The target is a resolvase/invertase-type recombinase catalytic domain-containing protein from Actinomycetes, possibly a single domain of it.

Target sequence: MSRLYLDEHKARGYIVVATEVADADVTSVRRDVMSLRMKGQSRIHFTKESDRRRRVILSELIRTGVRSHVYVSSAKHDEVARDECLSALIGDVSRLGVTHIVLERDDSIVKFDRRILFREIAAQGLGPSAIQYSHERSRDEPLLWISDAIAWSYGRGGEWRDRIDPLCTSIKVVP

Starting nanobody, numbered sequentially along the chain: DVQLVESGGGLVQPGGSLRLSCAASESLLNFHNMAWYRQGPGEQRELVAVISLRGNTYYADSVKGRFTISRDNAKNMVYLLMSNLRPEDTAVYYCNRQNIPPWGQGTQVTVSS

A model of the two together, with the target as the first chain:
Amino acid sequence: MSRLYLDEHKARGYIVVATEVADADVTSVRRDVMSLRMKGQSRIHFTKESDRRRRVILSELIRTGVRSHVYVSSAKHDEVARDECLSALIGDVSRLGVTHIVLERDDSIVKFDRRILFREIAAQGLGPSAIQYSHERSRDEPLLWISDAIAWSYGRGGEWRDRIDPLCTSIKVVP
Amino acid sequence: DVQLVESGGGLVQPGGSLRLSCAASESLLNFHNMAWYRQGPGEQRELVAVISLRGNTYYADSVKGRFTISRDNAKNMVYLLMSNLRPEDTAVYYCNRQNIPPWGQGTQVTVSS
């Protein structure tokens, strides 16, 4: 059984990254990710790291063995784009053996996310509690930092897109 | 069916070279990143190298500069070229689609003087 950790990035489209972590690995991967912080740093903000640090971080993320799924929408409106990405994700979720979805908390979109997730889980023929979902602050869940890093790297392109390829097991343009 | 058959292992002196091969089912290579792992006696299996569908690679720090992963999708093959081998490289080597069952039998590499 696995958990998904989601974050988004806006760069020439709307990007959602879902990082899959097996239940048995959650504690060890969280510890590994927290160890990447510099002295005095409370969390990793990938957009604020130097390129040298970014290369080290991405290399270490690959070593942890996590698998990431990328969804990209070109829809003009963020709500439409996010709906398309979350809908495709839920369409994949039963194939992935996922029971928990953790999203980065943004109070302005929590209700929107819950409505889409409820709708799409029901559309898969699943009960309303078959997949648990929660919103967590980035500082409280280091596993979200993985998806932040991958989403930024995908949006940046070039070297960064190439460096995350070994982490990315699927990349889907949606709808 | 997913099938993975590793070969090319053997006994080699320190500083020597080996090329490991992985025969994989045709559909597997066209749709998956591929990786080499190794497992020493009493150890957990560890990631050695990854090659993505687009040909981008990752190497564990312990093997950088000495090992090269490659793939030939037309022949349904993945390779690991190992050079400047050390006793620490002694392990059973496996290819896999990034820690997704099934696993093959592996191929033994032994580095000993």

All structures and binding effects described here are computed predictions, not measurements.

## Design 1: Ile100Thr

Ile100, in the nanobody's CDR3 loop, rests against Arg67 on a strand of the target. With threonine in its place, computed binding goes down, and the starting sequence remains the working design.

Thr100 only grazes Arg67. Although arginine ends in a charge, its stem is a hydrocarbon chain on which a nonpolar neighbour can lie. The smaller, more polar threonine probably covers that surface less well.

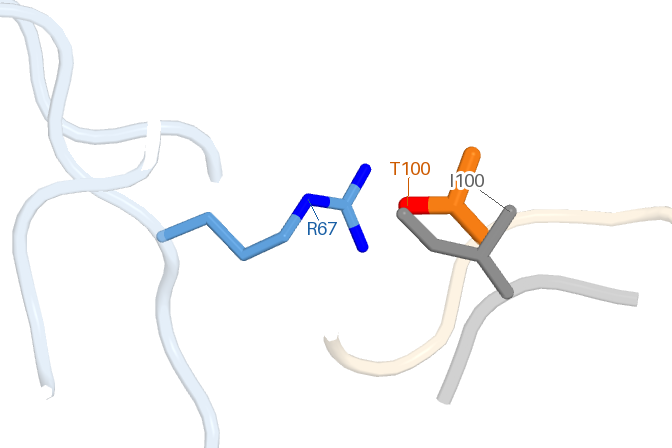
Ile100Thr beside target Arg67, with the old side chain in gray, the new one in orange and target residues in blue. Only one of the repeated predictions is pictured each time, with dashes for its possible hydrogen bonds; only those that persist from model to model count as bonds in the text.

## Design 2: Arg54Gln

The binder's Arg54, in CDR2, forms salt bridges with target Asp162 and Asp165, though it also lies near the like charge of target Arg161. Computed binding drops sharply with glutamine, and the swap is discarded.

The nanobody no longer has a reliable predicted placement, so there are no new contacts to read. Glutamine can donate hydrogen bonds but is shorter and uncharged. Pairing with the aspartates seems to be worth more than any relief from Arg161.

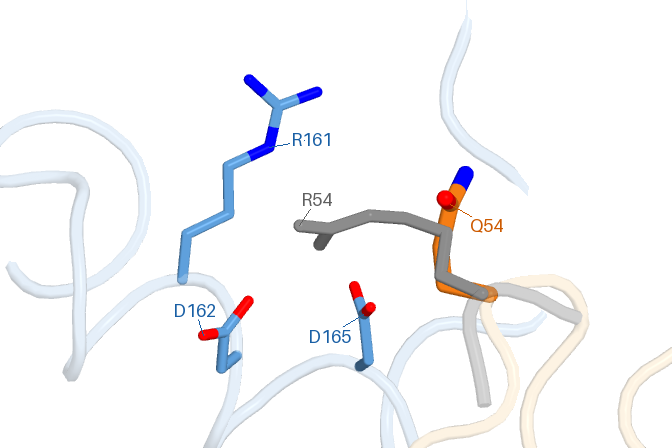
Arg54Gln with target Arg161, Asp162 and Asp165.

## Design 3: Val50Ala/Arg54Lys/Thr57Ile

These swaps all fall in CDR2. Val50 sits against target Pro166, Thr57 just brushes the same proline, and Arg54 pairs with the target's aspartates. Together they send computed binding far down, and none is kept.

How this variant would dock is uncertain. Alanine offers the proline less surface, and lysine keeps the positive charge without arginine's broad hydrogen-bonding head. Either could matter, as could Ile57, but their effects cannot be separated.

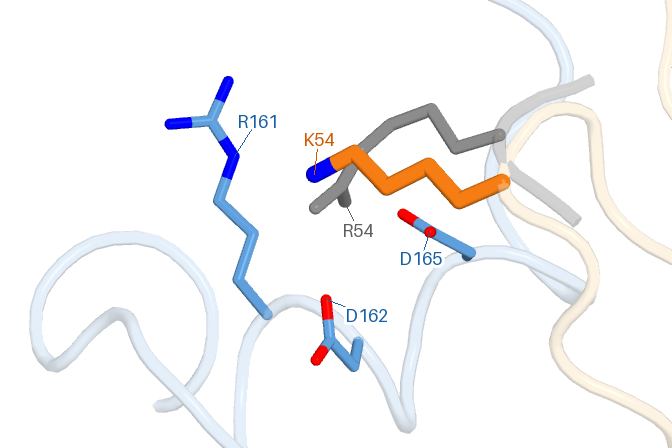
The Arg54Lys swap with target Arg161, Asp162 and Asp165.

## Design 4: Asn56His/Thr57Ser/Ile100Leu

In CDR2, Asn56 lies against target Asp162 and Asp165 and hydrogen bonds to the latter, while Thr57 skims target Pro166. Ile100 leans on target Arg67. Computed binding goes up, and all three swaps enter the working design.

His56 hydrogen bonds to both aspartates, Ser57 makes no lasting contact, and Leu100 stays against Arg67. The binder's Arg54 shifts away from Arg161 and its salt bridge with Asp162, reaching target Ile171 and the backbone of Asp165 and Cys168. The binder's Asn33 loses its bond to the Asp165 backbone. Histidine's fit to the acidic pair is a plausible source of the gain, but no swap is tested alone.

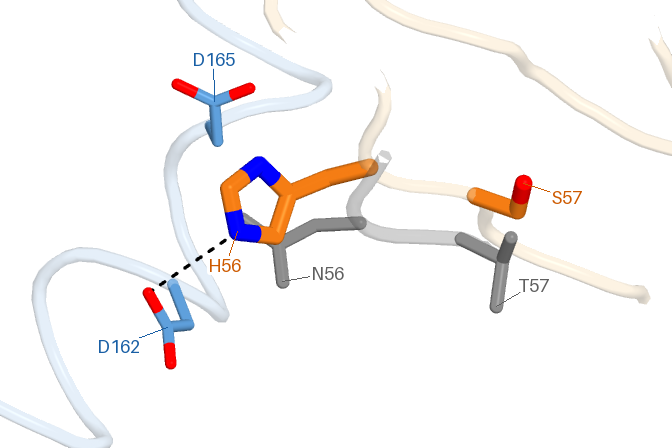
Asn56His and Thr57Ser with target Asp162 and Asp165.

## Design 5: Leu100Asp

The binder's Leu100 lies along target Arg67, and aspartate puts a short, negatively charged side chain there. The result is a steep fall in computed binding, so leucine stays.

No dependable arrangement of the complex emerges. An acid beside an arginine suggests a salt bridge, but that needs the charged ends to meet. Aspartate may give up the nonpolar contact without reaching the charge.

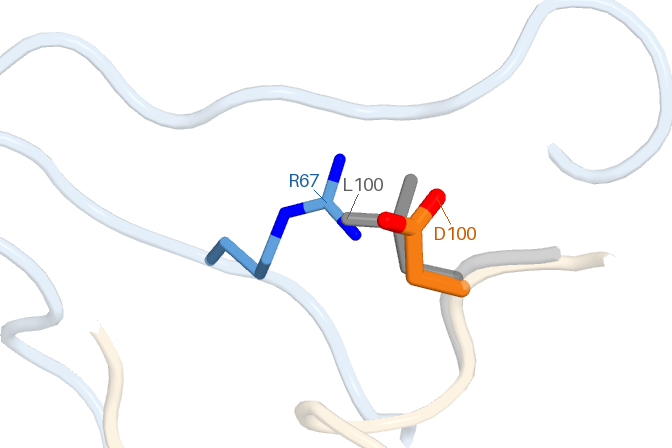
Leu100Asp next to target Arg67.

## Design 6: Leu100Phe

Here the leucine against target Arg67 becomes a larger, aromatic residue. Computed binding goes down heavily, and the working design is unchanged.

The docking is too uncertain to show where the ring would sit. Since phenylalanine is also nonpolar, that property alone is evidently not enough. A rigid, flat ring may not fit where a branched aliphatic side chain does.

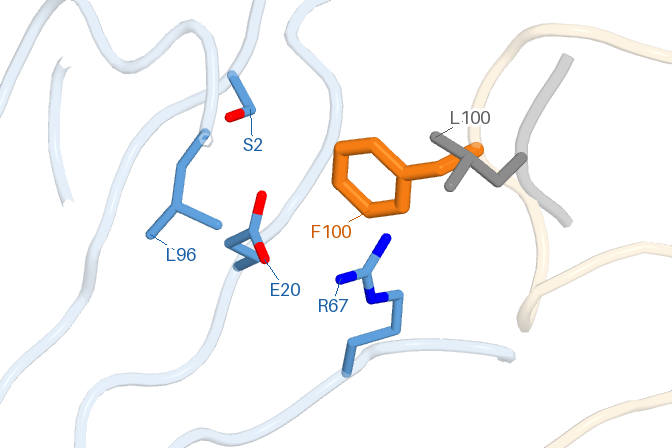
Leu100Phe with target Ser2, Glu20, Arg67 and Leu96.

## Design 7: Leu100Glu

Glutamate, an acid with more reach than aspartate, now replaces the leucine on target Arg67. This design also suffers a large loss in computed binding and is set aside.

The prediction settles on no convincing complex, so extra length does not rescue the negative charge. Taken with threonine, aspartate and phenylalanine, this suggests that position 100 needs a medium-sized aliphatic side chain.

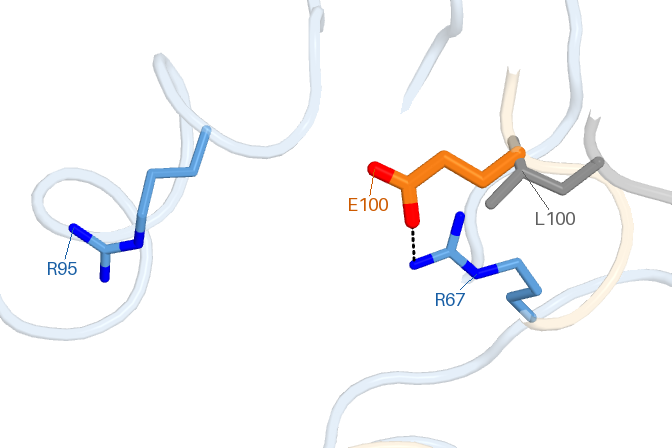
Leu100Glu with target Arg67 and Arg95.

## Design 8: Tyr58Glu

Tyr58, in the binder's CDR2, spreads across target Ser59, Ile62 and Pro166, touching two helical segments at once. Glutamate takes computed binding down by a wide margin and is not adopted.

The binder's position becomes unclear. Isoleucine and proline offer a nonpolar surface that suits an aromatic ring. A flexible acid would probably cover it poorly, and would pay a price for shedding its surrounding water.

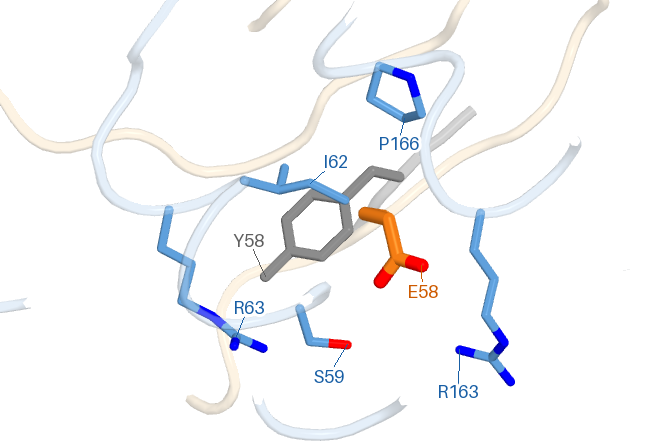
Tyr58Glu among target Ser59, Ile62, Arg63, Arg163 and Pro166.

## Design 9: Leu53Ile

Leu53 in CDR2 makes only glancing contact with Thr169, in a target loop. With isoleucine, computed binding holds about level, and the working design keeps leucine.

Ile53 touches Thr169 just as lightly. The two side chains share size and chemistry and differ in branching, which probably matters little at the rim of the interface.

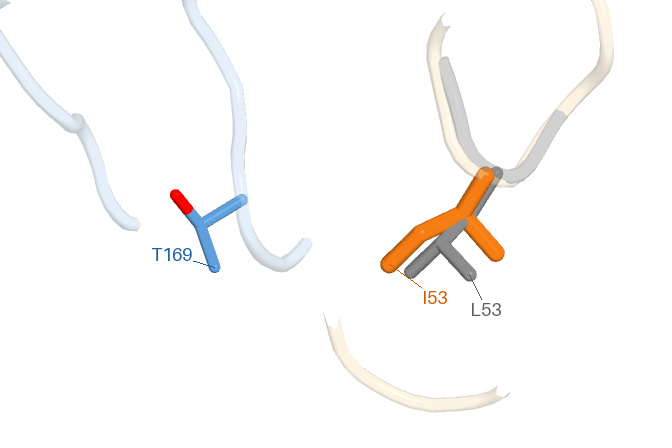
Leu53Ile near target Thr169.

## Design 10: Ser52Thr

The binder's Ser52, in CDR2, sits against target Asp165 and hydrogen bonds to it. Threonine keeps the hydroxyl and adds a methyl group. Computed binding plunges, so serine is retained.

No trustworthy structure is available to show the cause. The methyl may crowd the site or turn the hydroxyl away from the aspartate. A conservative swap can be costly where a small residue fits closely.

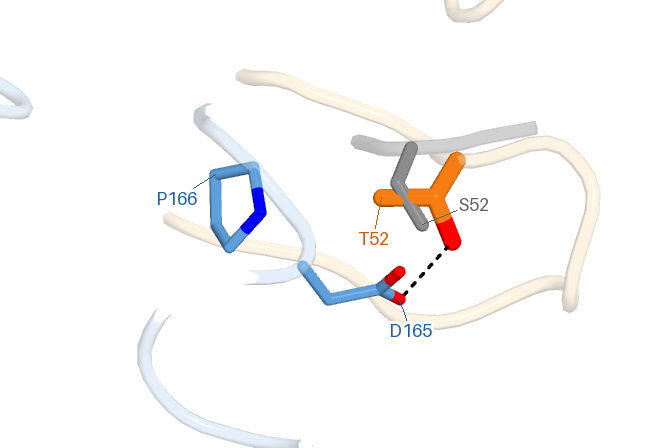
Ser52Thr with target Asp165 and Pro166.

## Design 11: Tyr58Trp

The tyrosine covering target Ser59, Ile62 and Pro166 is exchanged for a larger aromatic residue. Computed binding rises, and Trp58 joins the working design.

Tryptophan keeps those contacts, extends to target Arg63, and hydrogen bonds to both the side chain and backbone of Ser59. The binder's framework residue Leu47 also meets Arg63, while its Arg54 lets go of target Ile171 and the Asp165 backbone. The likely advantage is a broad ring that covers more of the helix and carries an NH able to donate a hydrogen bond, cover that glutamate could not supply.

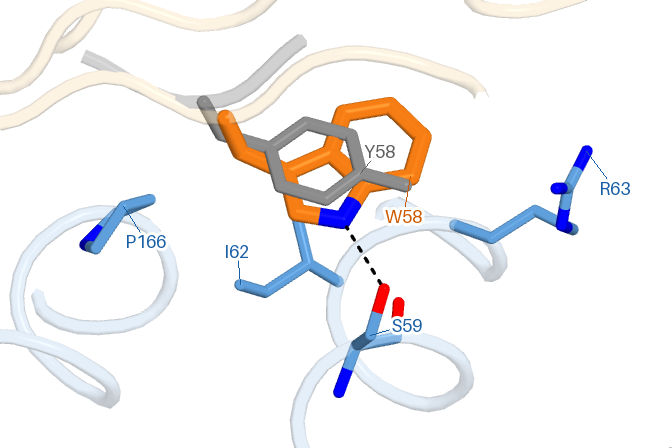
Tyr58Trp with target Ser59, Ile62, Arg63 and Pro166.

## Design 12: Asn33Arg

Asn33, in the binder's CDR1, hydrogen bonds to the backbone of target Pro166 and Cys168. Arginine brings computed binding well down and is not carried forward.

Arg33 bonds to the backbone of Val66 and Pro166 instead, and the binder's His32 picks up contacts with target Asp165, Cys168 and Thr169. Meanwhile, Leu47 leaves target Arg63, Arg54 loses its bond to Cys168, and His56 loses its bond to Asp165. The long, charged side chain probably fits only by disturbing its neighbours.

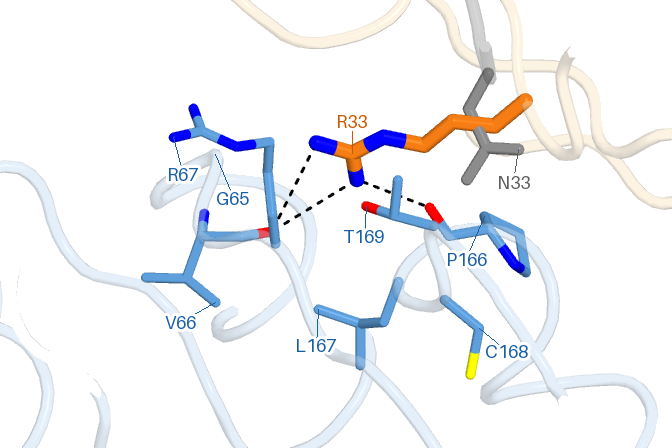
Asn33Arg with target Gly65 to Arg67 and Pro166 to Thr169.

## Design 13: Asn33Val

The same asparagine, bonded to the backbone of target Pro166 and Cys168, now becomes a nonpolar residue of similar size. Computed binding is essentially unchanged, and Asn33 stays.

Val33 rests on Pro166 without those hydrogen bonds. Elsewhere in the binder, Arg54 trades its bond to target Cys168 for the Asp162 salt bridge, and Gln98 bonds to target Thr169. His56 loses its bond to Asp165, and Trp58 slips off Pro166. The gains and losses appear to cancel, suggesting that a snug nonpolar contact can stand in for the polar ones.

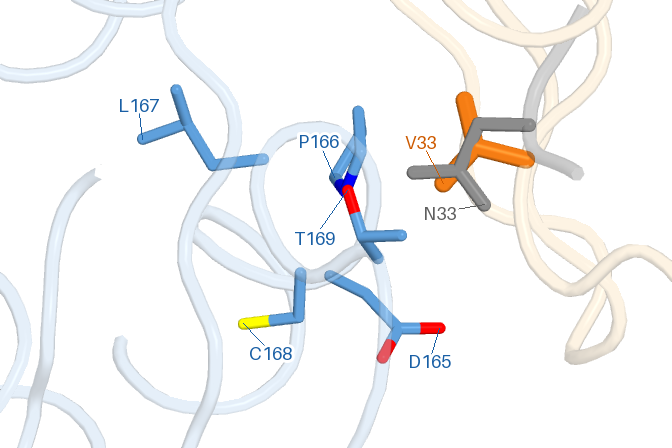
Asn33Val with target residues Asp165 to Thr169.

## Design 14: Gln98Tyr

Gln98, in CDR3, touches target Arg67, bonds to it through its own backbone, and also hydrogen bonds to the backbone of target Pro166. Tyrosine lifts computed binding and becomes part of the working design.

Tyr98 keeps the backbone link to Arg67, nestles among target Ile62, Gly65, Arg67 and Leu167, and hydrogen bonds to the backbone of Ile62 and Val66. The binder's Asn33 regains the Asp165 backbone and Arg54 regains Asp162, although Arg54 loses Cys168, His56 loses its Asp165 bond and Trp58 leaves Pro166. Tyrosine probably suits this hollow because its ring fills nonpolar space while its hydroxyl can reach backbone polar groups.

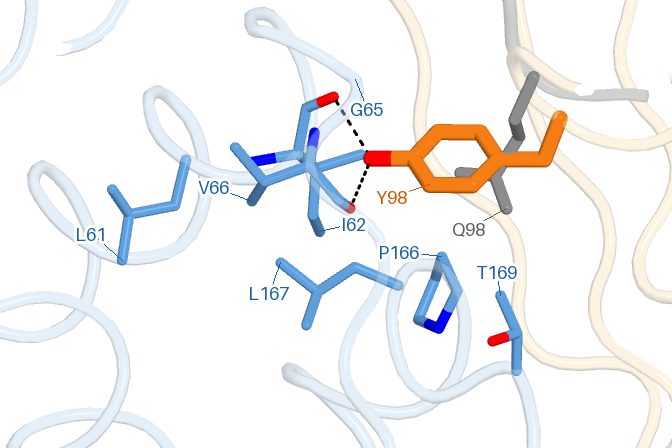
Gln98Tyr with target Leu61, Ile62, Gly65, Val66, Pro166, Leu167 and Thr169.

## Design 15: Asn33Ala

The binder's Asn33 now hydrogen bonds to the backbone of target Asp165, Pro166 and Cys168. Trimming it to alanine lowers computed binding, so the swap is dropped.

Ala33 scarcely reaches Pro166. The binder's His32 takes up bonds to the Asp165 and Cys168 backbone, but Arg54 loses its salt bridge with Asp162, and Arg97 its backbone bond to target Arg67. Alanine seems to provide neither asparagine's hydrogen bonds nor valine's bulk.

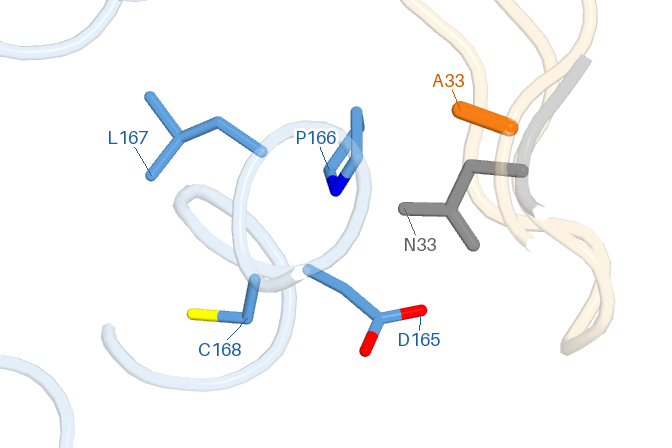
Asn33Ala with target residues Asp165 to Cys168.

## Design 16: Asn99Asp

Asn99, in CDR3, lies against Gly65 in a target loop and hydrogen bonds to its backbone. Aspartate has nearly the same shape, yet computed binding goes down steeply, and asparagine is kept.

Asp99 still touches Gly65, but the hydrogen bond is gone, as are the backbone bonds from the binder's Arg97 and Tyr98 to target Arg67. Asparagine's amide can donate a hydrogen bond and a carboxylate cannot. Losing that anchor may loosen the adjoining stretch of CDR3.

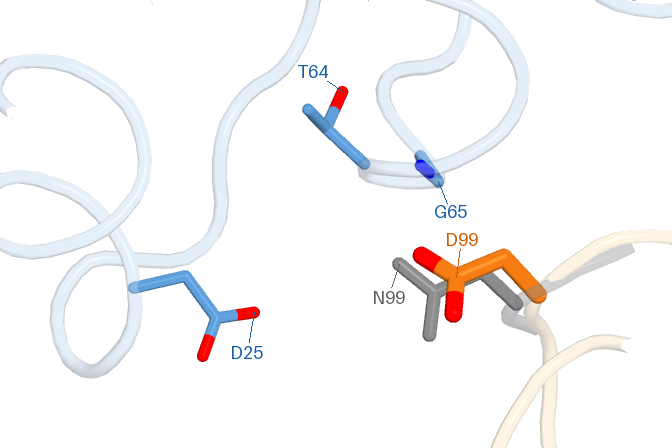
Asn99Asp with target Asp25, Thr64 and Gly65.

## Design 17: Asn99Tyr

The asparagine bonded to the backbone of target Gly65 is next replaced by tyrosine. A large drop in computed binding follows, leaving the working design as it is.

Tyr99 touches Gly65 without bonding to it. The binder's Trp58 returns to target Pro166, but Arg97 and Tyr98 again lose their backbone links to target Arg67. An acid and a neutral aromatic break the same bonds, which points to the missing amide as the likely common cause.

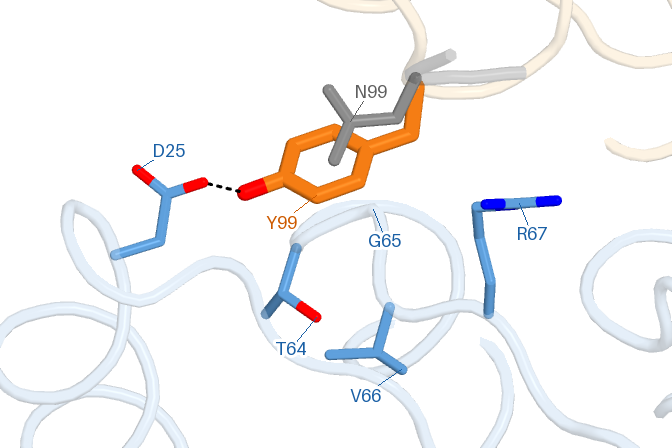
Asn99Tyr with target Asp25 and Thr64 to Arg67.

## Design 18: Ser52Trp/Tyr98Arg/Leu100Met

The binder's Ser52 bonds to target Asp165, Tyr98 fills the hollow by target Ile62 and Leu167, and Leu100 lies on target Arg67. With all three replaced, computed binding falls a long way, and none of the swaps is kept.

The complex cannot be modelled with any assurance. Tryptophan is bulky for a site that did not accept threonine, and Arg98 would bring a positive charge close to Arg67. Both are plausible causes, but neither can be singled out, and methionine's own effect is unknown.

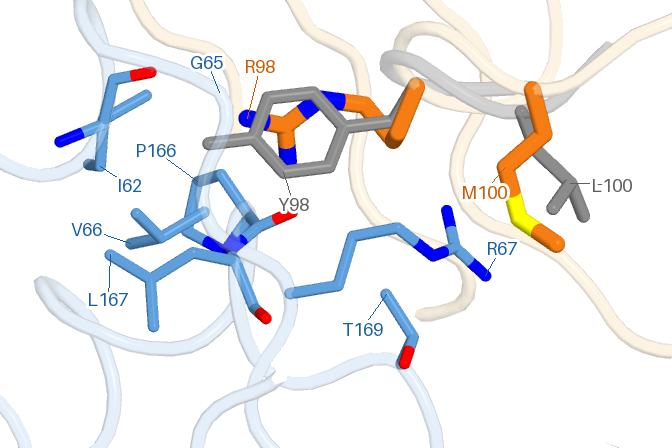
Tyr98Arg and Leu100Met, with the variant laid onto the earlier design's pose, beside target Ile62, Gly65, Val66, Arg67, Pro166, Leu167 and Thr169.

## The resulting nanobody

The best design overall is Design 14, carrying Asn56His/Thr57Ser/Tyr58Trp/Gln98Tyr/Ile100Leu. Its computed binding is far above that of the starting nanobody, and its interface is predicted with confidence.

Final sequence: DVQLVESGGGLVQPGGSLRLSCAASESLLNFHNMAWYRQGPGEQRELVAVISLRGHSWYADSVKGRFTISRDNAKNMVYLLMSNLRPEDTAVYYCNRYNLPPWGQGTQVTVSS

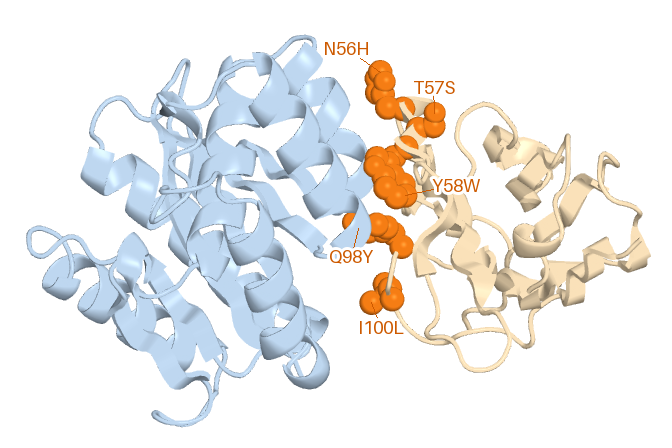
The whole final complex, with the target in pale blue, the binder in pale orange and the side chains that differ from the start as orange spheres.

## What this target wants from a binder

The predictions favor large aromatics that can also hydrogen bond at two binder positions: tryptophan at 58, on the target helix bearing Ser59, Ile62 and Arg63, and tyrosine at 98, between target Ile62, Gly65, Arg67 and Leu167. The binder's Leu47 and Val50 add nonpolar contact with that helix and with target Pro166.

Facing target Asp162 and Asp165, they favor hydrogen-bond donors: a small serine at 52, a charged arginine at 54 and histidine at 56, though histidine was tested only alongside other swaps. Along the target's Gly65 to Arg67, they favor asparagine at 99, which appears to support the backbone bonds of binder residues 97 and 98, and leucine or isoleucine at 100. Position 33 does best with a medium-sized residue, asparagine or valine, while position 53 accepts leucine or isoleucine equally.

The predictions argue against acids at 58, 99 and 100, even beside a target arginine. They also disfavor extra bulk at 52, glutamine at 54, arginine or alanine at 33, tyrosine at 99, and threonine or phenylalanine at 100.